The target is a cation efflux protein cytoplasmic domain-containing protein from Microbacterium.

Target sequence: MSGSASKHDLDLIMDAVLGCSDVEKLISLKTFQIADDELLVAVKIALPAEKTVRDVADVIGEIDGQIRKTVPAARAIYIQPDIYRPSLDPEPSTDVFVLKSED

Starting nanobody, numbered sequentially along its chain: EVQLVESGGGVVQPGGSLRLSCAASGFSISRTQMYWYRQAAGIERELIASIGPSGYTKYVDSVKGRFTISRDNSENTMYLQMNSLRAEDTGLYYCAASLVSVDSDFGSRDYWGQGTLVTVSS

This is the structural model for those sequences.
């Protein structure tokens, strides 16, 4: 194994996840290059708390299919659902996550 | 440090237009999921629009066709063009960013601006 997916593939994966209307937030995204043309994708998403298990299963299937369609190398896809509780106040933190830009 | 600063709010008559800006610092908006929320008095903040890294946009039904989210990566600034404004659009408008943990276990963190007030009234 070595690095993660390309910037282009990461953007396609994010858009596939966020394109689903039931997804309130993309919580985390990990990618690992398993082989030259094989990518593992692990994603955690927030869904509304009132969704049924059937609804969640349908959303997971939709996202899985969309990722495979737009990133053919994504052959091992793991999708973890969760519940998001929006903050009503700004987060009080001076330590921030800074995503370093690749050009 | 991550900062989001909204501007462009004001008082406008029904049917009018406003363009809100959200200037970001401390991260690149080009690789970040960005959001517009609004909060009317006595109501929880609601998500109204979002834009993803590749430019994919989503809107709630109440603003579709009237509001347009966009960004200018060279200015590191997100915009919300609001047209055909109605009284129910009155509220405090926030931009937000979700900085996603790529290849880490930390998850994501949300960052918020301080808000800019939009009042639709005569």
């Amino acid at each position: 194994m070595s690095g993660s997916a390309s910037k282009h593939d990461l953007d396609l994966i994010m858009d596939a996840v966020l394109g689903c209307s039931d997804v309130e937030k993309l919580i985390s995204l990990k990618t690992f290059q398993i082989a030259d043309d094989e990518l593992l994708v692990a994603v955690k998403i927030a869904l509304p708390a009132e969704k049924t298990v059937r609804d969640v299963a349908d959303v997971i299937g939709e996202i899985d299919g969309q990722i495979r369609k737009t990133v053919p190398a994504a052959r091992a896809i793991y999708i973890q659902p969760d519940i998001y509780r929006p903050s009503l106040d700004p987060e009080p933190s001076t330590d921030v996550f800074v995503l370093k830009s690749e050009d | 440090e991550v900062q989001l600063v909204e501007s462009g709010g004001g008082v406008v008559q029904p049917g009018g237009s406003l363009r809100l800006s959200c200037a970001a610092s401390g991260f690149s908006i080009s690789r970040t999921q960005m959001y517009w929320y609004r909060q009317a008095a006595g109501i929880e903040r609601e998500l109204i629009a979002s834009i993803g890294p590749s430019g994919y946009t989503k809107y709630v039904d109440s603003v579709k066709g009237r509001f347009t989210i966009s960004r200018d990566n060279s200015e590191n600034t997100m915009y919300l063009q609001m047209n055909s404004l109605r009284a129910e659009d009155t509220g405090l408008y926030y931009c937000a960013a979700s900085l996603v943990s790529v290849d880490s276990d930390f998850g994501s963190r949300d960052y918020w601006g301080q808000g800019t007030l939009v009042t639709v009234s005569s």

All structures and outcomes described here are computed predictions, and none is an experimental measurement.

## Mutant 1: positions 31 and 100

Two binder replacements, R to Q at position 31 in CDR1 and V to F at position 100 in CDR3, leave the predicted hold on the target looser than that of the starting design. Neither design is placed reliably on the target, so contacts cannot explain the difference. The starting design remains the running best.

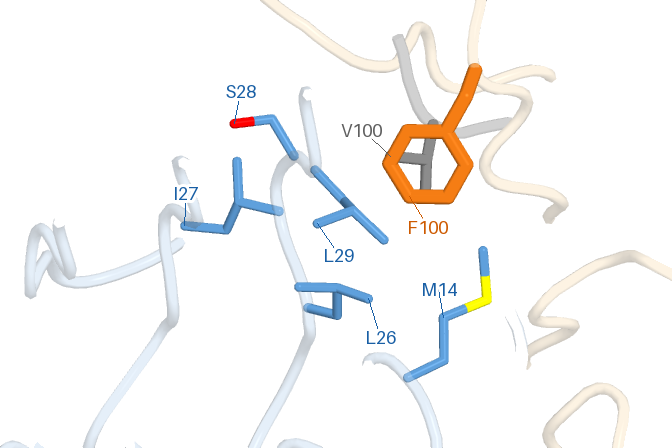
V to F at position 100, with the old side chain in gray, the new one in orange, and target residues including M14, L26 and L29 in blue. Dashes in these pictures mark polar contacts in a single prediction; the text goes by what most predictions agree on, which may be fewer bonds.

## Mutant 2: positions 35 and 104

With Y to I at position 35 in CDR1 and S to I at position 104 in CDR3, modelled binding deteriorates. Both replacements exchange a hydroxyl-bearing side chain for a branched hydrocarbon. The binding mode stays unresolved, and neither is kept.

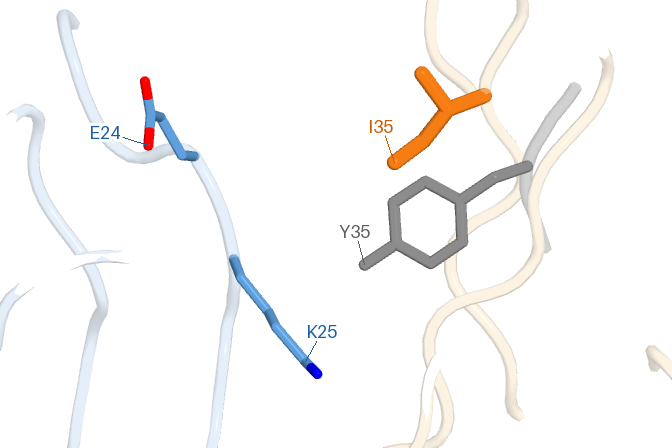
Y to I at position 35, with target E24 and K25.

## Mutant 3: positions 108 and 109

Introducing S to D at position 108 and R to P at position 109 is predicted to lower binding. CDR3 becomes more acidic and its backbone more restricted, but no dependable contacts link either property to the loss. The pair is discarded.

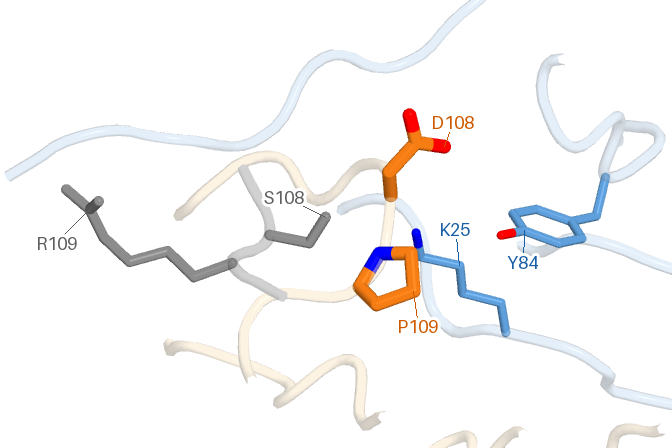
S to D at position 108 and R to P at position 109, with target K25 and Y84 and the old binder overlaid on the new pose.

## Mutant 4: positions 26 and 110

G to L at position 26 in CDR1 and D to G at position 110 in CDR3 loosen the computed hold on the target. One loop loses a flexible glycine, while the other gains one in place of a charge. Placement remains uncertain, and the running best stands.

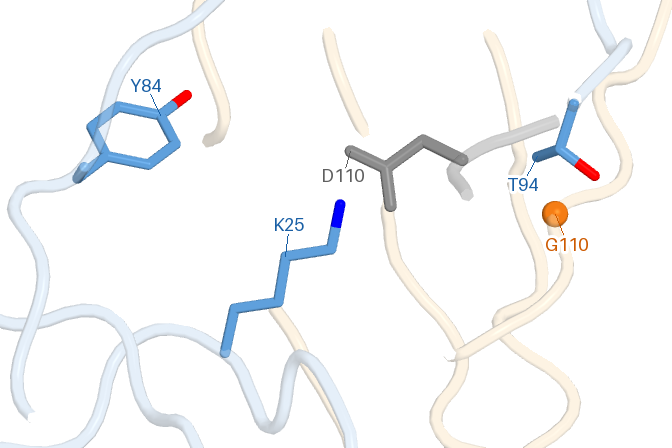
D to G at position 110, with target K25, Y84 and T94.

## Mutant 5: positions 103 and 111

For the mutant with D to Y at position 103 and Y to L at position 111, binding is expected to deteriorate. This more hydrophobic CDR3 yields no defined interface and is not retained.

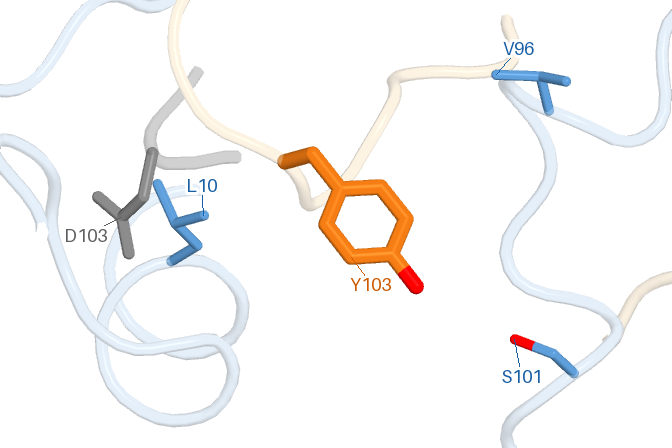
D to Y at position 103, with target L10 and V96 and the old binder overlaid on the new pose.

## Mutant 6: positions 35 and 58

Introducing Y to N at position 35 in CDR1 and K to M at position 58 in CDR2 lowers predicted binding. An aromatic ring and a charged hydrogen-bond donor are removed, with no reliable geometry to show which matters. Both replacements are dropped.

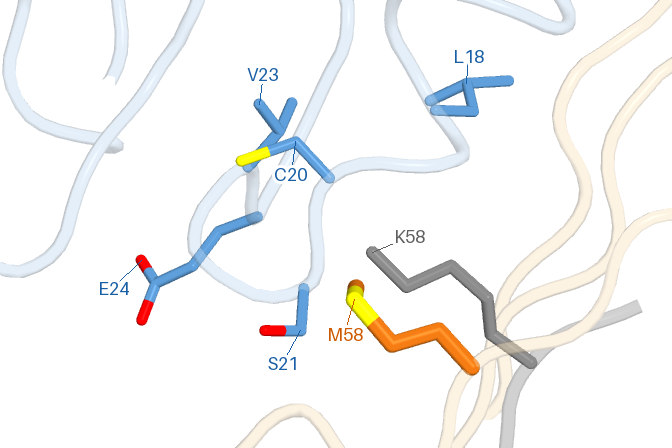
K to M at position 58, with target L18, C20 and V23.

## Mutant 7: positions 98 and 104

S to E at position 98 and S to E at position 104 leave the modelled grip weaker. CDR3 gains two negative charges, but their surroundings in the complex cannot be assigned. The starting design is retained.

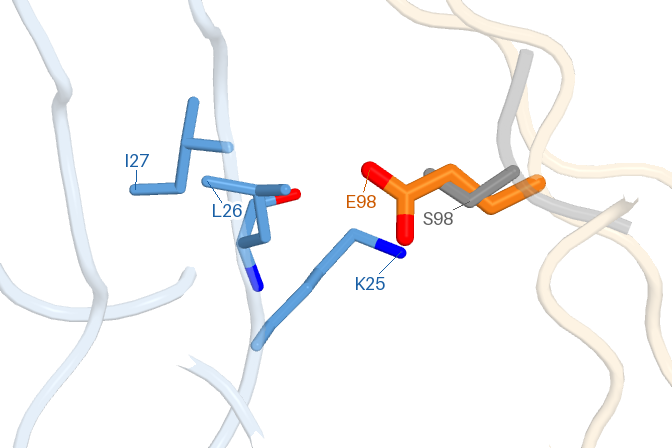
S to E at position 98, with target K25, L26 and I27.

## Mutant 8: positions 26 and 105

With G to V at position 26 in CDR1 and D to W at position 105 in CDR3, predicted binding stays about the same. The added hydrophobic bulk does not settle the binder on a site, and the running best is unchanged.

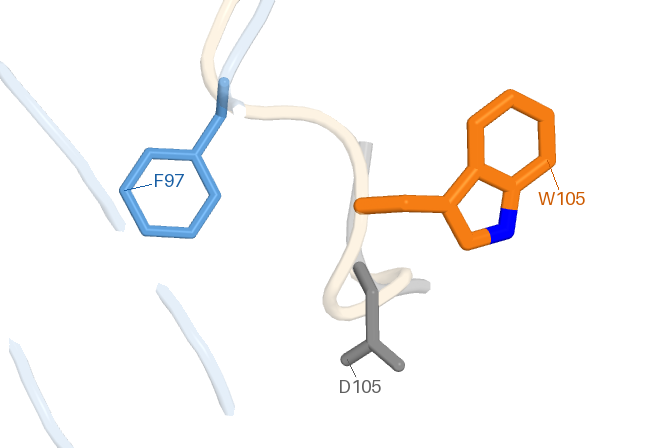
D to W at position 105, with target F97 and the old binder overlaid on the new pose.

## Mutant 9: positions 31 and 54

Introducing R to G at position 31 in CDR1 and S to A at position 54 in CDR2 is predicted to raise binding, and this mutant becomes the running best. The binder now takes up a defined position. Its A54 rests against target D11, L12 and D15, and hydrogen-bonds through its backbone to D15. Binder G31 only grazes K7, D11 and M14 on the same target helix.

Small side chains plausibly let both loops approach this helix, where a long arginine might be crowded or repelled by target K7. The contributions of the two replacements cannot be separated.

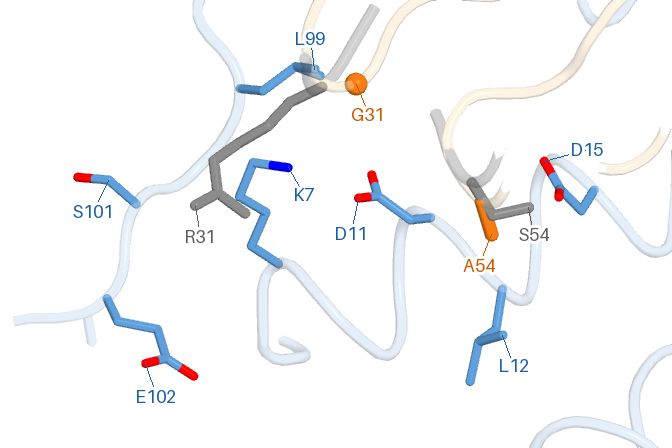
R to G at position 31 and S to A at position 54, with target K7, D11, L12 and D15.

## Mutant 10: positions 100 and 102

V to Y at position 100 and V to I at position 102, both in CDR3, leave the predicted hold looser, and the mutant is set aside. Binder V100 lies against target L26 and S28. Tyrosine keeps these contacts, reaches target M14 and hydrogen-bonds to the L26 backbone. Either residue at position 102 meets target L10.

The binder also shifts. Its Y37 gains contact with target P86, while its S98 and S108 bond to target K25 and the I27 backbone, respectively. However, binder S101 and D103 lose their backbone pairing with target L29, and D103 loses a bond to the target T31 backbone. These losses may outweigh the gains.

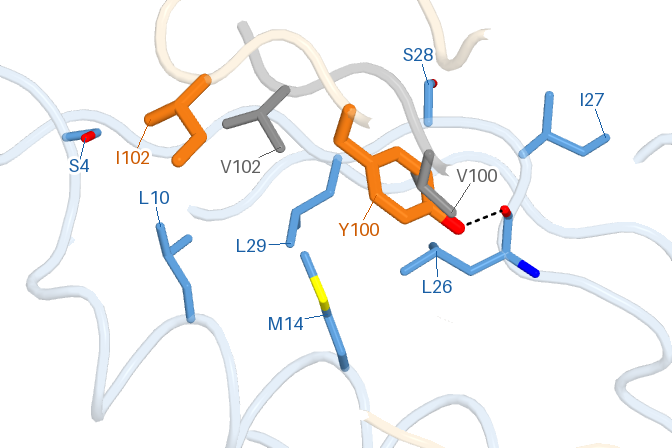
V to Y at position 100 and V to I at position 102, with target L10, M14, L26 and S28.

## Mutant 11: positions 33 and 109

With Q to V at position 33 in CDR1 and R to K at position 109 in CDR3, computed binding improves, and both replacements are carried forward. Whereas binder Q33 contacts target L26, V33 sits against target M14 and L18, a nonpolar patch that should suit a small hydrocarbon. Binder R109 brushes target D89, but K109 has no persistent partner.

As the binder moves, its Y35 bonds to the target L26 backbone, its S98 bonds to target K25, and its V100 meets target L29. Binder S101 and D103 again lose their pairing with L29, and D103 also releases target S4. That pairing therefore appears dispensable when other contacts compensate.

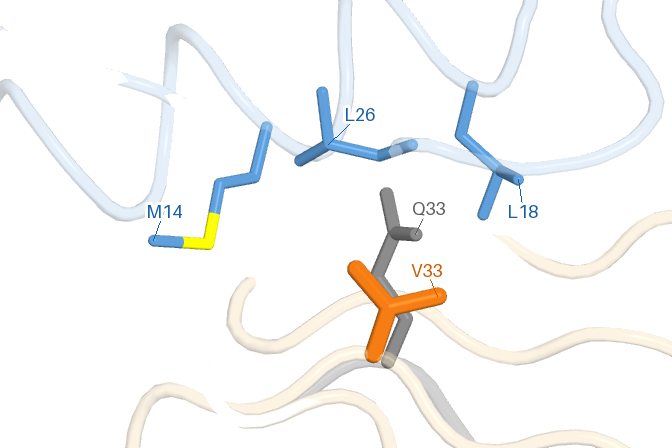
Q to V at position 33, with target M14, L18 and L26.

## Mutant 12: positions 102 and 106

Introducing V to I at position 102 and F to L at position 106 leaves predicted binding essentially intact, and the running best stays. Both CDR3 sites look peripheral: either residue at 102 skims target L10 and L29, and L106 gives up only a marginal contact with target V96. Binder V33 also loses target M14, and binder Y35 its bond to target L26. The contacts do not explain why these losses are tolerated.

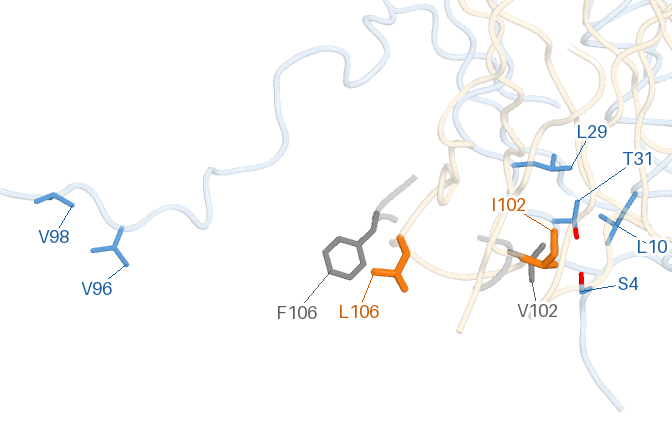
V to I at position 102 and F to L at position 106, with target L10, L29 and V96.

## Mutant 13: positions 56 and 58

Y to N at position 56 and K to L at position 58, both in CDR2, make the modelled hold far looser, and neither is kept. In the running best, Y56 lies across target D15, L18 and G19 and bonds through its backbone to D15. Binder K58 hydrogen-bonds to the backbone of target L18, C20 and V23.

The mutant cannot be placed with confidence. Lysine suits the carbonyl oxygens exposed at the end of a helix, whereas a leucine side chain has no donor to offer them. Asparagine also covers less surface than tyrosine, so either replacement could be responsible.

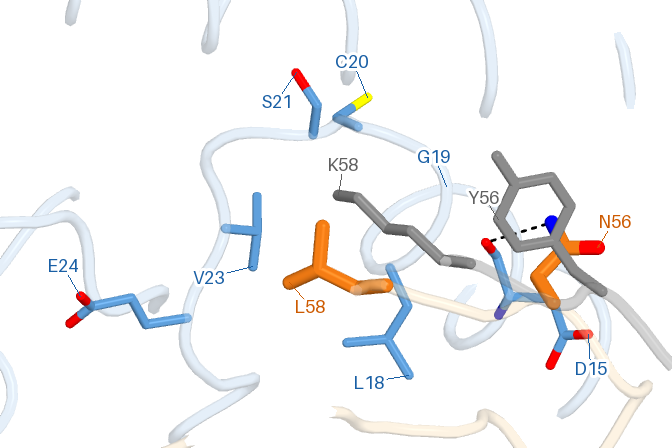
Y to N at position 56 and K to L at position 58, with target D15, L18, G19, C20 and V23.

## Mutant 14: positions 53 and 56

For the CDR2 mutant with P to R at position 53 and Y to F at position 56, predicted binding deteriorates sharply. It loses a defined binding mode and is discarded. Binder P53 normally fits against target D11 and M14, beside the contacts of Y56 with target D15, L18 and G19. Since phenylalanine keeps the ring, exchanging compact proline for long arginine seems the likelier cause, although the missing hydroxyl may also matter.

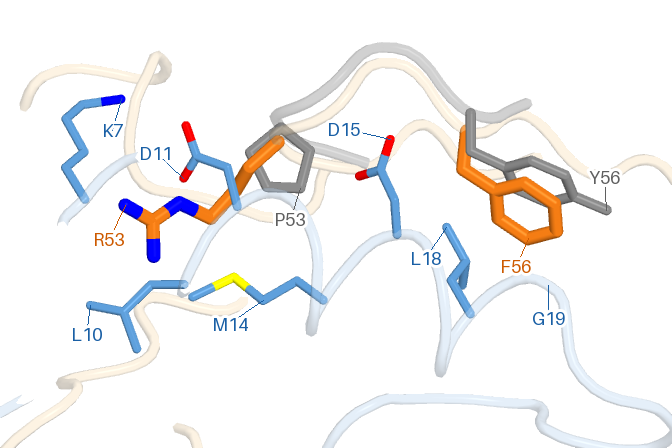
P to R at position 53 and Y to F at position 56, overlaid on the earlier pose, with target D11, M14, D15 and L18.

## Mutant 15: positions 55 and 100

Introducing G to K at position 55 in CDR2 and V to Y at position 100 in CDR3 is predicted to raise binding greatly, giving a new running best. Binder K55 keeps the backbone bond that glycine makes to target D15. Y100 retains the contacts of valine with target L26, S28 and L29, adding packing against M14 and a hydrogen bond to the L26 backbone. The binder shifts, and its D110 loses a bond to target Y84.

Tyrosine offers a ring and a donor where the target presents nonpolar side chains beside exposed backbone. Yet it also occurs in the weaker-ranked mutant 10, so any benefit probably depends on context. Here, the backbone pairing with target L29 is already absent and cannot be lost. A contribution from K55, perhaps through attraction to the acidic helix, remains possible.

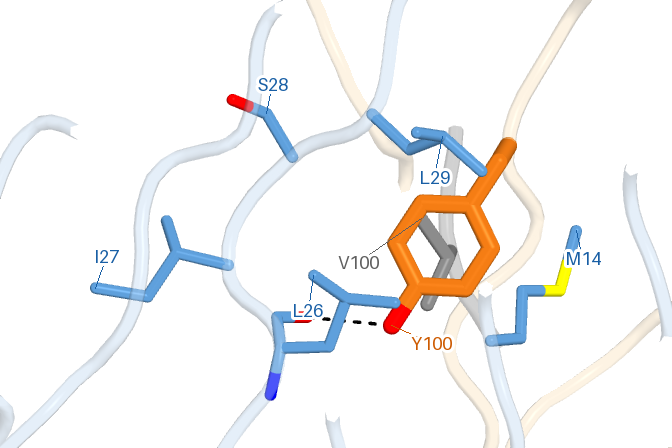
V to Y at position 100, with target M14, L26, S28 and L29.

## Mutant 16: positions 52 and 53

G to K at position 52 and P to R at position 53 leave the computed hold far looser, and both are rejected. In the running best, G52 lightly touches target D15 and L18, and P53 rests on target D11 and M14. The mutant has no reliable placement. Two long cationic side chains probably crowd CDR2 off the helix, despite the acidic residues nearby.

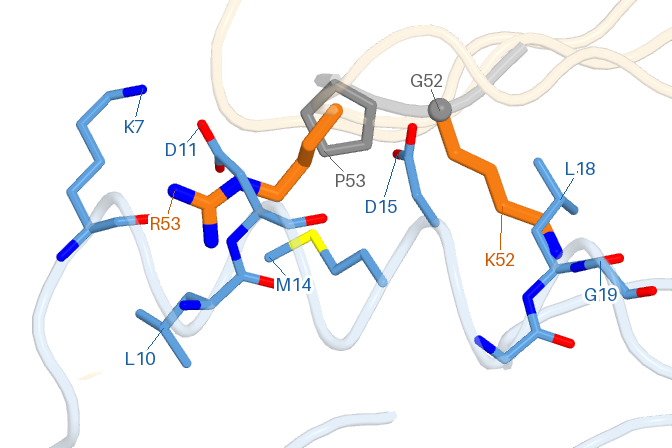
G to K at position 52 and P to R at position 53, overlaid on the earlier pose, with target D11, M14, D15 and L18.

## Mutant 17: positions 31 and 100

With G to R at position 31 and Y to V at position 100, both restoring starting residues, binding is expected to deteriorate greatly. The complex is no longer well defined, and the running best stands. Arginine adds bulk where glycine skirts target K7, D11 and M14, while valine removes the ring that reaches M14 and the hydroxyl that bonds to target L26. Because mutants 9 and 11 adopt defined poses with V100, R31 is the likelier source of the disruption, though both may contribute.

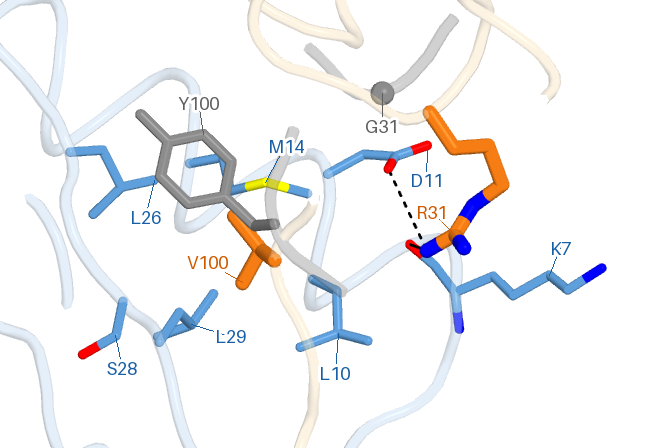
G to R at position 31 and Y to V at position 100, with target K7, D11, M14 and L26.

## Mutant 18: positions 52 and 98

Introducing G to R at position 52 in CDR2 and S to Y at position 98 in CDR3 greatly lowers predicted binding, and neither is adopted. Where glycine only grazes target D15 and L18, R52 bonds to the L18 backbone. Y98 trades the serine hydrogen bond to target K25 for packing against K25 and Y84.

The binder moves and its D110 regains target Y84. However, binder S30 loses its bond to target K7, Y35 its bond to the target L26 backbone, and S50 its contact with target L18. The larger side chains appear to make local contacts at the expense of the wider fit.

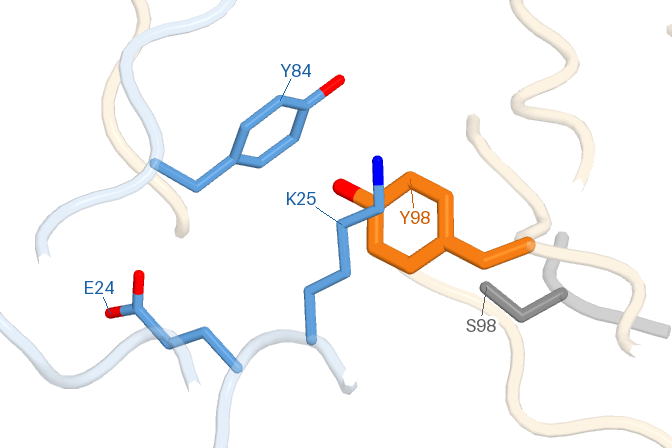
S to Y at position 98, with target E24, K25 and Y84 and the old binder overlaid on the new pose.

## The final design and the preferences of the target

Mutant 15 is the best design overall, with predicted binding far better than that of the start. It carries R to G at position 31, Q to V at position 33, S to A at position 54, G to K at position 55, V to Y at position 100 and R to K at position 109.

Final sequence: EVQLVESGGGVVQPGGSLRLSCAASGFSISGTVMYWYRQAAGIERELIASIGPAKYTKYVDSVKGRFTISRDNSENTMYLQMNSLRAEDTGLYYCAASLYSVDSDFGSKDYWGQGTLVTVSS

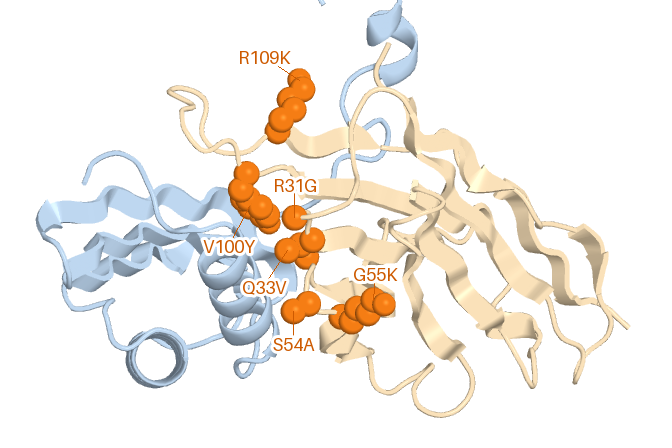
The final complex, with the target in pale blue, the binder in pale orange, and side chains that differ from the start as orange spheres.

Because the replacements come in pairs, preferences at single positions are inferences. Against the target helix from K7 to G19, the predictions favor compact binder residues: G31, G52, P53 and A54, with hydrophobic V33 on target M14 and L18. This close approach appears to let the backbone of binder positions 54 to 56 bond to target D15. Toward the end of the helix, they favor an aromatic residue at 56 and a lysine at 58 that donates to the target backbone.

Along the target strand, the favored design uses hydroxyl-bearing residues: Y35 and Y100 bond to the L26 backbone, S108 to the I27 backbone, and S98 to K25, while the Y100 ring spans strand and helix. Binder D110 and framework E44 form salt bridges with target K25 and R85, respectively, and framework Y37, R45 and W112 gather around target P86.

The predictions disfavor long cationic side chains at binder positions 31, 52 and 53, larger residues at 98, and the joint loss of Y56 and K58. Overall, they favor loops that stay compact against the helix and side chains that hydrogen-bond to exposed target backbone without displacing the rest of the interface.